# A minibinder on a Variovorax 2'-5' RNA ligase family protein

The binder covered a stretch of β-strands and adjoining loops on its target, a 2'-5' RNA ligase family protein from Variovorax. This surface combined histidines, serines and threonines with several arginines and some nonpolar patches.

Target sequence: MTSLFFALHPDAAAAAQAAELAQRLRAAHGLASLATDPRRLHVTLHHLGAWPELPAGIAIGALQAAASLQGAAFEIRFDGVASFRSRARKHPLVLLGRAPMPALQGFRRDLGAALRLQGLAAEAGEFTPHMTLLRDERLLPEQSVDPIAWMARKFVLLQSLVGERRYVALGHWPLQG

Starting binder, 63 residues: MKLFFFNFSNEEELEEFIRELMEYMFRKYGGNFTTDAAREAFEKELDEMYEELYEELFDYLRF

Computed backbone of the complex, before any changes:
């Protein structure tokens, strides 16, 4: 079982800040669930699907779409946390931005267009940039936090090994600026 | 044409997609189990895959 998605990784400082914030929120609110492993922290750009086995044509098309892009580095800035209500027992508690991130939105749109030119499905329109810190049965209201920010200087294509909770990087591409 | 992951408009569609995929996995790779322990281990693996994939795709849905 595998899936594919494009993502941004936080830099080392932002990952450490996110991990510390997750621990503070767990303590302050009595959350029983473990924080996300810092090595798995990411912002999803486009999810390409899931399959019993990775289709070679989809992987090749995704790599070609990514290689066709030229983009500048841009800031990611998260200054809020909120729970996303889910039908599942545990709800994601996420970092999100309360101000628009138009460079991120523009890059995601351009990546989506490149994917569609390769014959892959990709959602058009805006998305809510976020980074999941943990999943818990308790819901937290939206609240401000000290900003966690970094420059996105690359984007990655990740293969998720479903059942192993493990990601394999299939490619990385620079964002220049 | 490859099958592509569709944009889900709601969690019910997400749940249905994952259930169909787990059913496919069970039919194709389930095999005949000679013990209850082997059957339970496989069903537990499918439940873990369901949970992990649900988490991954829900993060993408932007509810």

The binder's first helix offered glutamates to target Arg87 and nonpolar side chains to target Met1, Ala50 and Pro52. Its second helix lay against the strands, with acidic residues reaching target His47, Arg135 and Arg165.

In each round, a script changed the best design so far, called the parent. All structures and effects on binding were computed, and none was tested by experiment.

## Round 1: p.Glu11Gln and p.Glu15Tyr

Binder Glu11 hydrogen-bonded to target Ser86 and the Arg87 backbone, while binder Glu15 formed a salt bridge with that arginine. For the p.Glu11Gln, p.Glu15Tyr variant, predicted binding deteriorated.

Both new residues touched target Arg87, but the salt bridge and position 11's bond to Ser86 were gone. Less negative charge beside the arginine probably explained the decline, and the parent was retained.

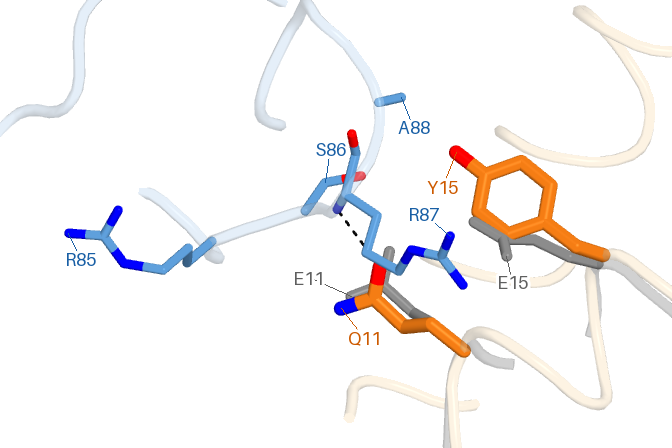
p.Glu11Gln and p.Glu15Tyr near target Ser86 and Arg87, with old side chains gray, new ones orange and target residues blue. These views use one predicted model apiece and draw its polar contacts as dashes; some don't hold up in repeat predictions, and the text doesn't count them.

## Round 2: p.Tyr24Phe and p.Glu56Lys

Binder Tyr24 rested on target Pro52. Binder Glu56 hydrogen-bonded to target Ser3, His47 and Ser160 and touched target Phe5. In the model, the changes rendered the binder far less sticky toward the target.

The variant could not be placed reliably and was dropped. Lysine cannot accept hydrogen bonds as glutamate does, making the charge reversal the likelier, though unisolated, cause.

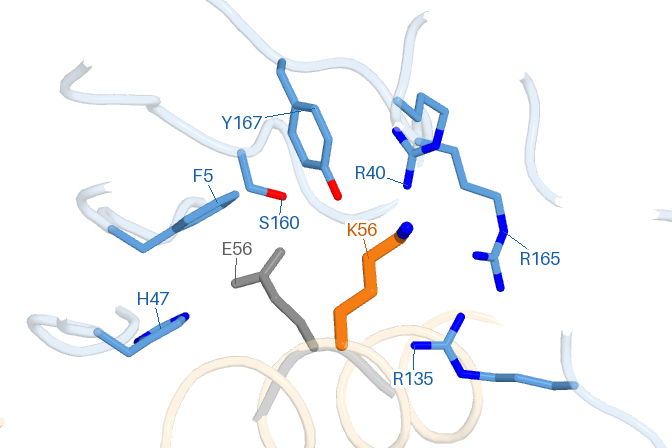
p.Glu56Lys, overlaid on the parent's pose, near target Phe5, His47 and Ser160.

## Round 3: p.Phe6Ala and p.Phe63Gln

Binder Phe6 and Phe63 sat in the terminal loops, neither in steady contact with the target. On evaluation, this binder was predicted to bind more strongly than the parent.

The backbones of binder Ala6 and Phe4 now hydrogen-bonded to those of target Leu48 and Ala50, and binder Phe5 met target Ile58. Binder Gln63 touched target Phe127, while binder Tyr60 lost its bond to target Arg108. Removing a bulky ring may have let the N-terminal segment pair with the target's strand, although neither change was tested alone. Both were carried forward.

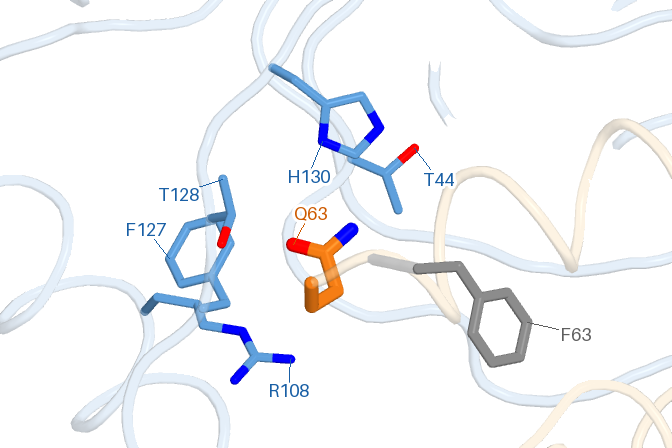
p.Phe63Gln near target Phe127 and Thr128, with the old binder overlaid on the new pose.

## Round 4: p.Arg62Pro

Arg62, in the binder's C-terminal loop, lay against target Phe84. For the p.Arg62Pro variant, predicted binding improved.

Pro62 touched target Glu126. Binder Asp59 and Tyr60 gained hydrogen bonds to target His130 and His46, respectively, and binder Asn7 reached target Ala122, though some nonpolar contacts lapsed. Proline restricts the backbone and may have steadied the tail; removing a positive charge near an arginine-rich surface may also have helped. This variant became the parent.

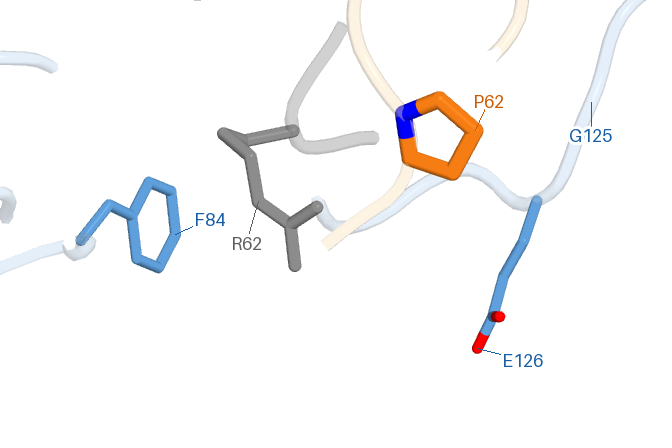
p.Arg62Pro beside target Phe84, Gly125 and Glu126.

## Round 5: p.Asn7Ser and p.Phe8Leu

In the binder's N-terminal loop, Asn7 touched target Ala122, while Phe8 had no lasting target contact. The changes left the modelled binder less sticky.

Neither new residue held on to the target. Binder Phe4 lost its backbone bond, and binder Phe5 left target Ile58 and Leu120, suggesting that the loop had loosened. Neither change was kept.

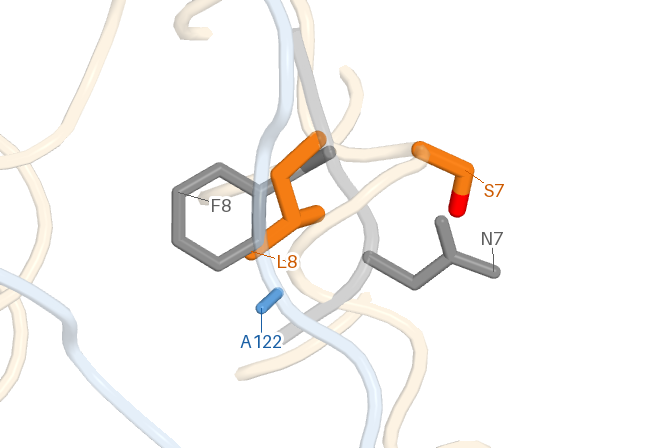
p.Asn7Ser and p.Phe8Leu near target Ala122.

## Round 6: p.Phe8Leu

Binder Phe8, which did not steadily touch the target, was now changed alone. This binder was computed to bind more weakly than the parent and was set aside.

Leu8 also stayed clear of the target, yet the backbone bonds to target Leu48 and Ala50 disappeared. The phenylalanine may have supported the loop's shape from within the binder.

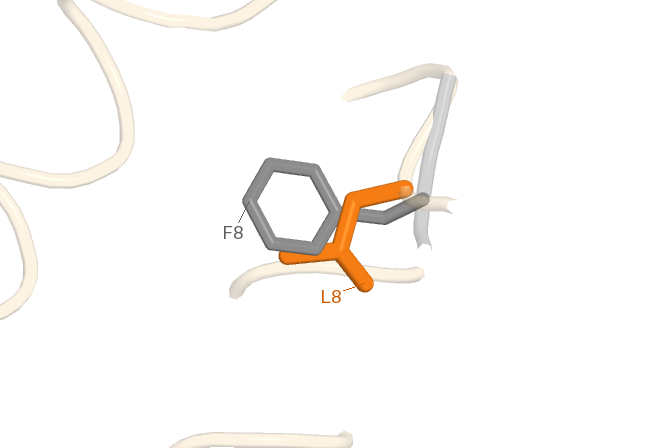
p.Phe8Leu, with no target residue near enough to be drawn.

## Round 7: p.Phe17Ile and p.Asp59Arg

Phe17, in the binder's first helix, only grazed target Gly49 and Ala50. Asp59, in its second, hydrogen-bonded to target His130 and Thr132 and formed a salt bridge with Arg135. For this variant, predicted binding deteriorated sharply.

No dependable pose emerged, and the parent stood. Repulsion between the new arginine and target Arg135 was a plausible cause, although p.Phe17Ile could have contributed.

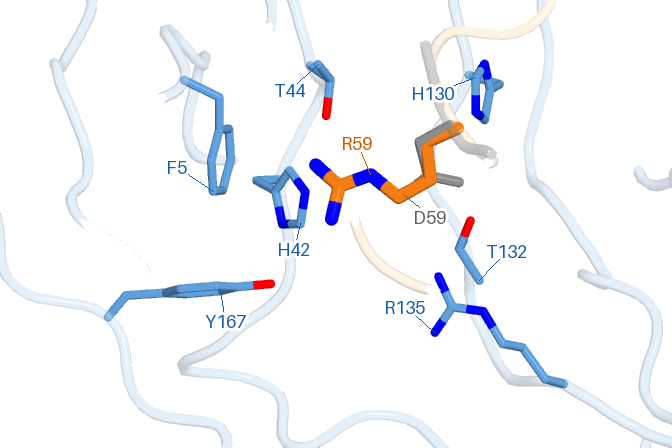
p.Asp59Arg, overlaid on the parent's pose, near target His130, Thr132 and Arg135.

## Round 8: p.Met25Arg and p.Tyr60Gln

Binder Met25 lay against target Met1 and Pro52. Binder Tyr60 touched target His46 and His47, hydrogen-bonding to the former. Together, the changes were predicted to render the binder less sticky.

Arg25 retained only target Met1, and Gln60 exchanged target His46 for a bond to the His47 backbone. The N-terminal backbone pairing also lapsed. Poorer packing at either position could have been responsible, and both changes were discarded.

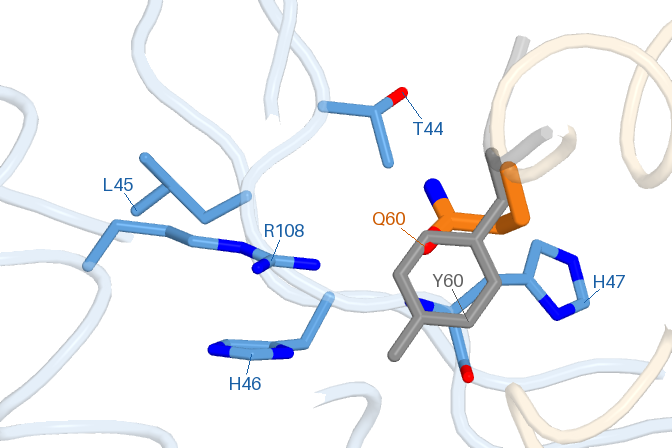
p.Tyr60Gln beside target His46 and His47.

## Round 9: p.Leu53Ala and p.Glu56Gln

In the binder's second helix, Leu53 contacted target Ala50 and Val162, and Glu56 bonded to target Ser3, His47 and Ser160. Once evaluated, this binder was expected to bind far more weakly than the parent.

Its placement was too uncertain to assign contacts. The loss of nonpolar bulk, negative charge or both may have unseated the helix. The parent was kept.

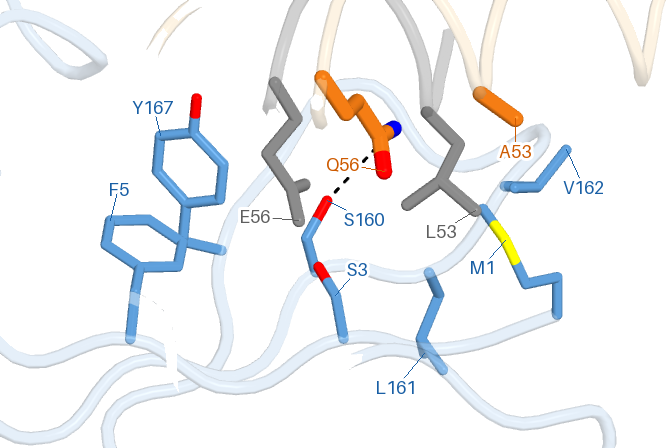
p.Leu53Ala and p.Glu56Gln near target Ser3, Ser160 and Val162.

## Round 10: p.Ala6His

Binder Ala6 bonded to target Leu48, backbone to backbone. For the p.Ala6His variant, modelled binding deteriorated.

His6 instead leaned on target His47 and Gly49, while binder Phe4 lost its backbone bond and binder Phe5 left target Trp51 and Ile58. Like the original phenylalanine, histidine seemed too bulky for close strand pairing. Alanine stayed.

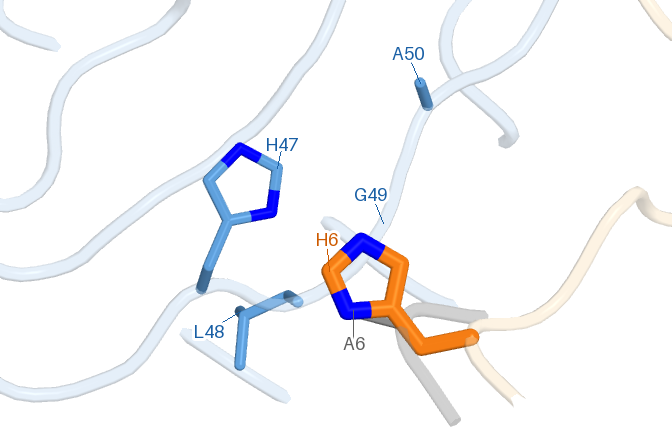
p.Ala6His beside target His47, Leu48, Gly49 and Ala50.

## Round 11: p.Met22Tyr

Met22, in the binder's first helix, touched target Met1. In the model, p.Met22Tyr rendered the binder much less sticky.

Tyr22 made no stable target contact, and binder Phe5 lost target Trp51, Ile58 and Leu120. A rigid ring may have fitted poorly where flexible methionine had sat, disturbing more distant packing. The change was rejected.

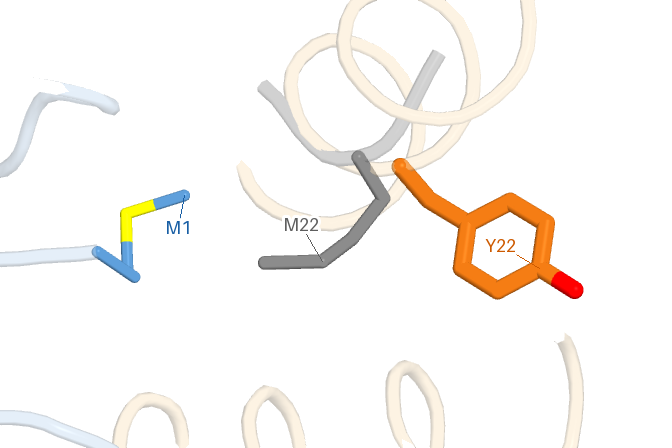
p.Met22Tyr near target Met1.

## Round 12: p.Glu55Asn

Glu55, in the binder's second helix, formed salt bridges with target Arg135 and Arg165. With p.Glu55Asn, the binder was predicted to bind more weakly than the parent.

Asn55 preserved the backbone hydrogen bond and packing with target Arg135 but lost the salt bridges. No other contact changed, which pointed to the value of the charge pairing. Glutamate was retained.

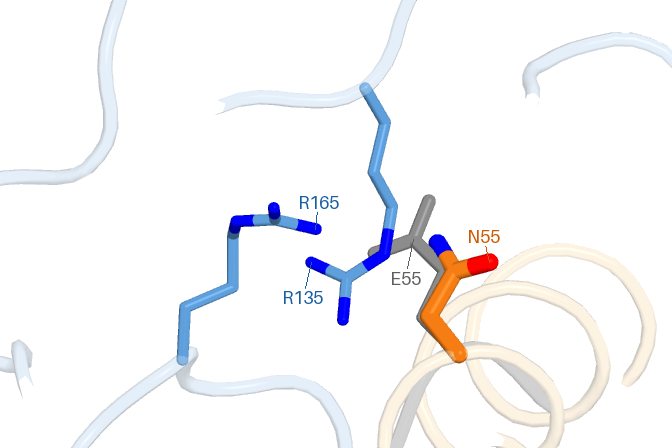
p.Glu55Asn beside target Arg135 and Arg165.

## Round 13: p.Phe17His and p.Leu21Val

Binder Phe17 brushed target Gly49 and Ala50, and binder Leu21, a turn away, rested on target Met1 and Ala50. For this variant, computed binding deteriorated greatly.

His17 had no steady target partner, Val21 reached only target Met1, and binder Phe5 left target Trp51 and Leu120. Smaller or more polar residues probably weakened the helix's nonpolar face, though their separate effects were unknown. Neither was adopted.

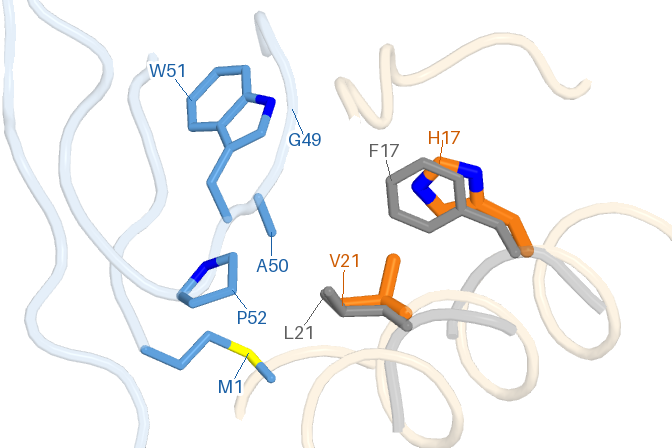
p.Phe17His and p.Leu21Val near target Met1, Gly49 and Ala50.

## Round 14: p.Glu55Tyr and p.Tyr60Asn

Binder Glu55 paired with target Arg135 and Arg165, and binder Tyr60 lay on target His46 and His47. The changes made the binder less sticky in the prediction.

Tyr55 spread over target Ala88, Lys90 and Pro92 and bonded to the Lys90 backbone, but the salt bridges of binder positions 55 and 59 vanished. Asn60 lost target His46. The added packing apparently fell short of these losses, and the parent remained.

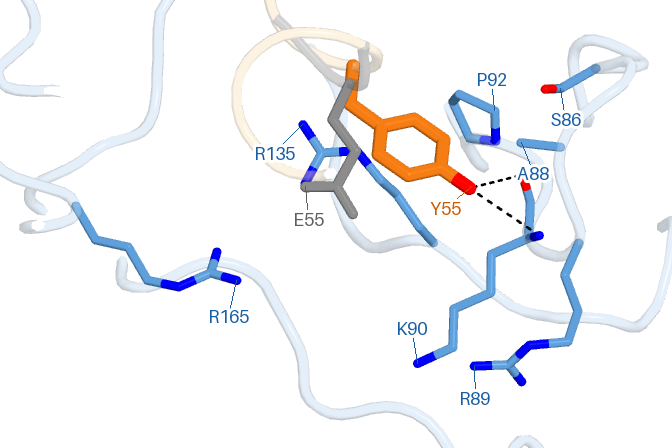
p.Glu55Tyr among target Ala88, Lys90, Pro92 and Arg135.

## Round 15: p.Phe5Ser and p.Tyr60Ser

Binder Phe5 nestled against target Trp51, Ile58 and Leu120, while binder Tyr60 engaged target His46 and His47. On evaluation, this binder was computed to bind more weakly than the parent.

Both serines made only glancing contact, and the N-terminal backbone pairing was lost. Serine was probably too small to replace a ring at one or both sites. The variant was dropped.

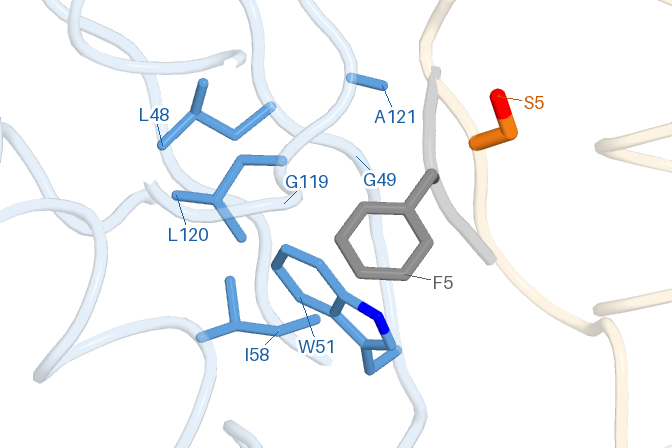
p.Phe5Ser near target Trp51, Ile58, Leu120 and Ala121.

## Round 16: p.Phe5Leu and p.Leu57Tyr

Binder Phe5 occupied the patch formed by target Trp51, Ile58 and Leu120, and binder Leu57 touched target His47. For this variant, predicted binding deteriorated severely.

Tyr57 hydrogen-bonded to target His47, but the binder shifted, Leu5 found no steady contact and the backbone pairing disappeared. Crowding by tyrosine or loss of the aromatic anchor might have caused the shift. Neither change was kept.

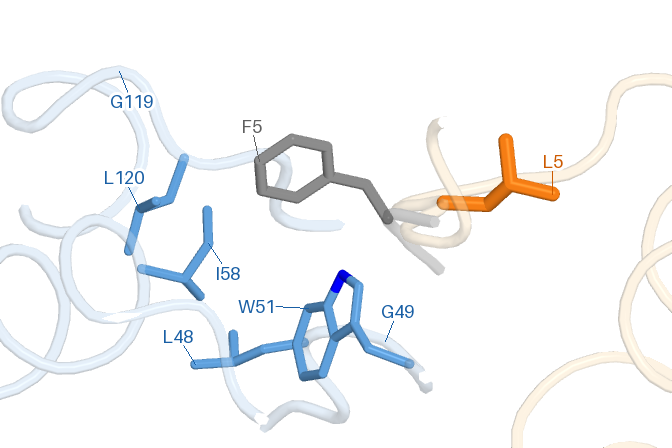
p.Phe5Leu near target Trp51, Ile58 and Leu120.

## Round 17: p.Glu55Trp and p.Tyr60Leu

Binder Glu55 bridged target Arg135 and Arg165, and binder Tyr60 hydrogen-bonded to target His46. These changes rendered the modelled binder less sticky.

Trp55 covered target Ser86, Ala88, Lys90, Pro92 and Arg135 without salt bridges. Leu60 touched target His46 and His47 but lacked the hydrogen bond. Broader packing again seemed a poor exchange for polar interactions, and the parent stood.

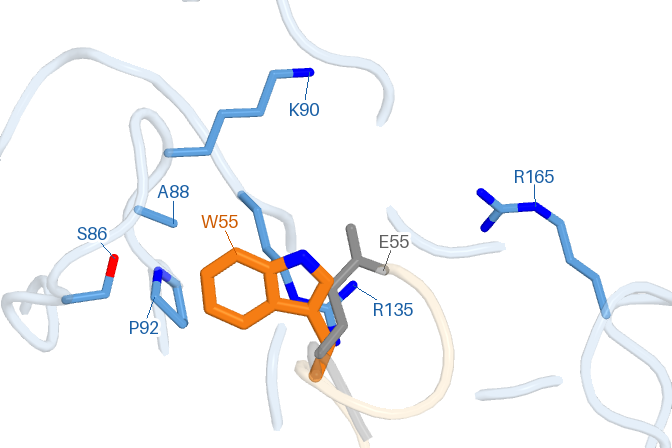
p.Glu55Trp among target Ala88, Lys90, Pro92 and Arg135.

## Round 18: p.Glu56Asn and p.Tyr60Gln

Binder Glu56 bonded to target Ser3, His47 and Ser160, and binder Tyr60 to target His46. This binder was predicted to bind more weakly than the parent and was not adopted.

Asn56 bonded to target Ser160 and, through its backbone, to His47, but lost Ser3. Gln60 again lost target His46. A neutral residue at position 56 thus still allowed a defined pose, although the shorter side chains probably left the polar network incomplete.

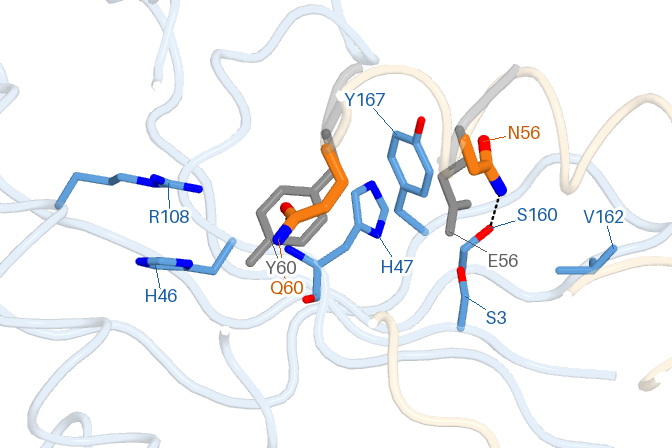
p.Glu56Asn and p.Tyr60Gln near target Ser3, His46, His47 and Ser160.

## The resulting design and the target's preferences

The best design arose in round 4 and carried p.Phe6Ala, p.Arg62Pro and p.Phe63Gln. It was predicted to bind far better than the starting design, with a confidently modelled interface.

Final binder: MKLFFANFSNEEELEEFIRELMEYMFRKYGGNFTTDAAREAFEKELDEMYEELYEELFDYLPQ

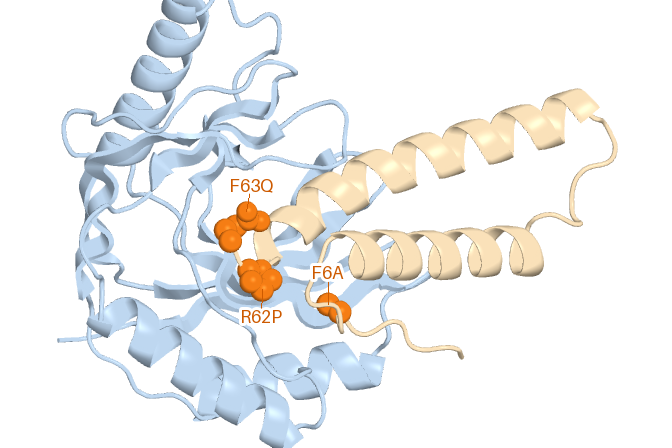
The final complex, with the target pale blue, the binder pale orange and the side chains changed by p.Phe6Ala, p.Arg62Pro and p.Phe63Gln as orange spheres.

The predictions favored an acidic second helix in the binder: Glu55 for target Arg135 and Arg165, Glu56 for target Ser3, His47 and Ser160, and Asp59 for target His130, Thr132 and Arg135. Binder Tyr60 supplied both packing and a hydrogen bond at target His46. Of these positions, only 55 was tested alone. Nearby, the models preferred nonpolar binder residues, namely Leu21, Met22, Met25 and Leu53, against the patch around target Met1 and Ala50.

The predicted gains came from the binder's ends. The favored N-terminal loop paired its backbone with target Leu48 and Ala50, with a small residue at binder position 6, phenylalanine at 5 against target Trp51, Ile58 and Leu120, and another at 8, apparently as support. At binder position 62, proline was preferred to arginine.

The models disfavored variants that reversed or removed the acidic charges, added bulk at binder positions 6 or 22, or shrank the nonpolar anchors. New contacts elsewhere did not make up for lost salt bridges or backbone pairing.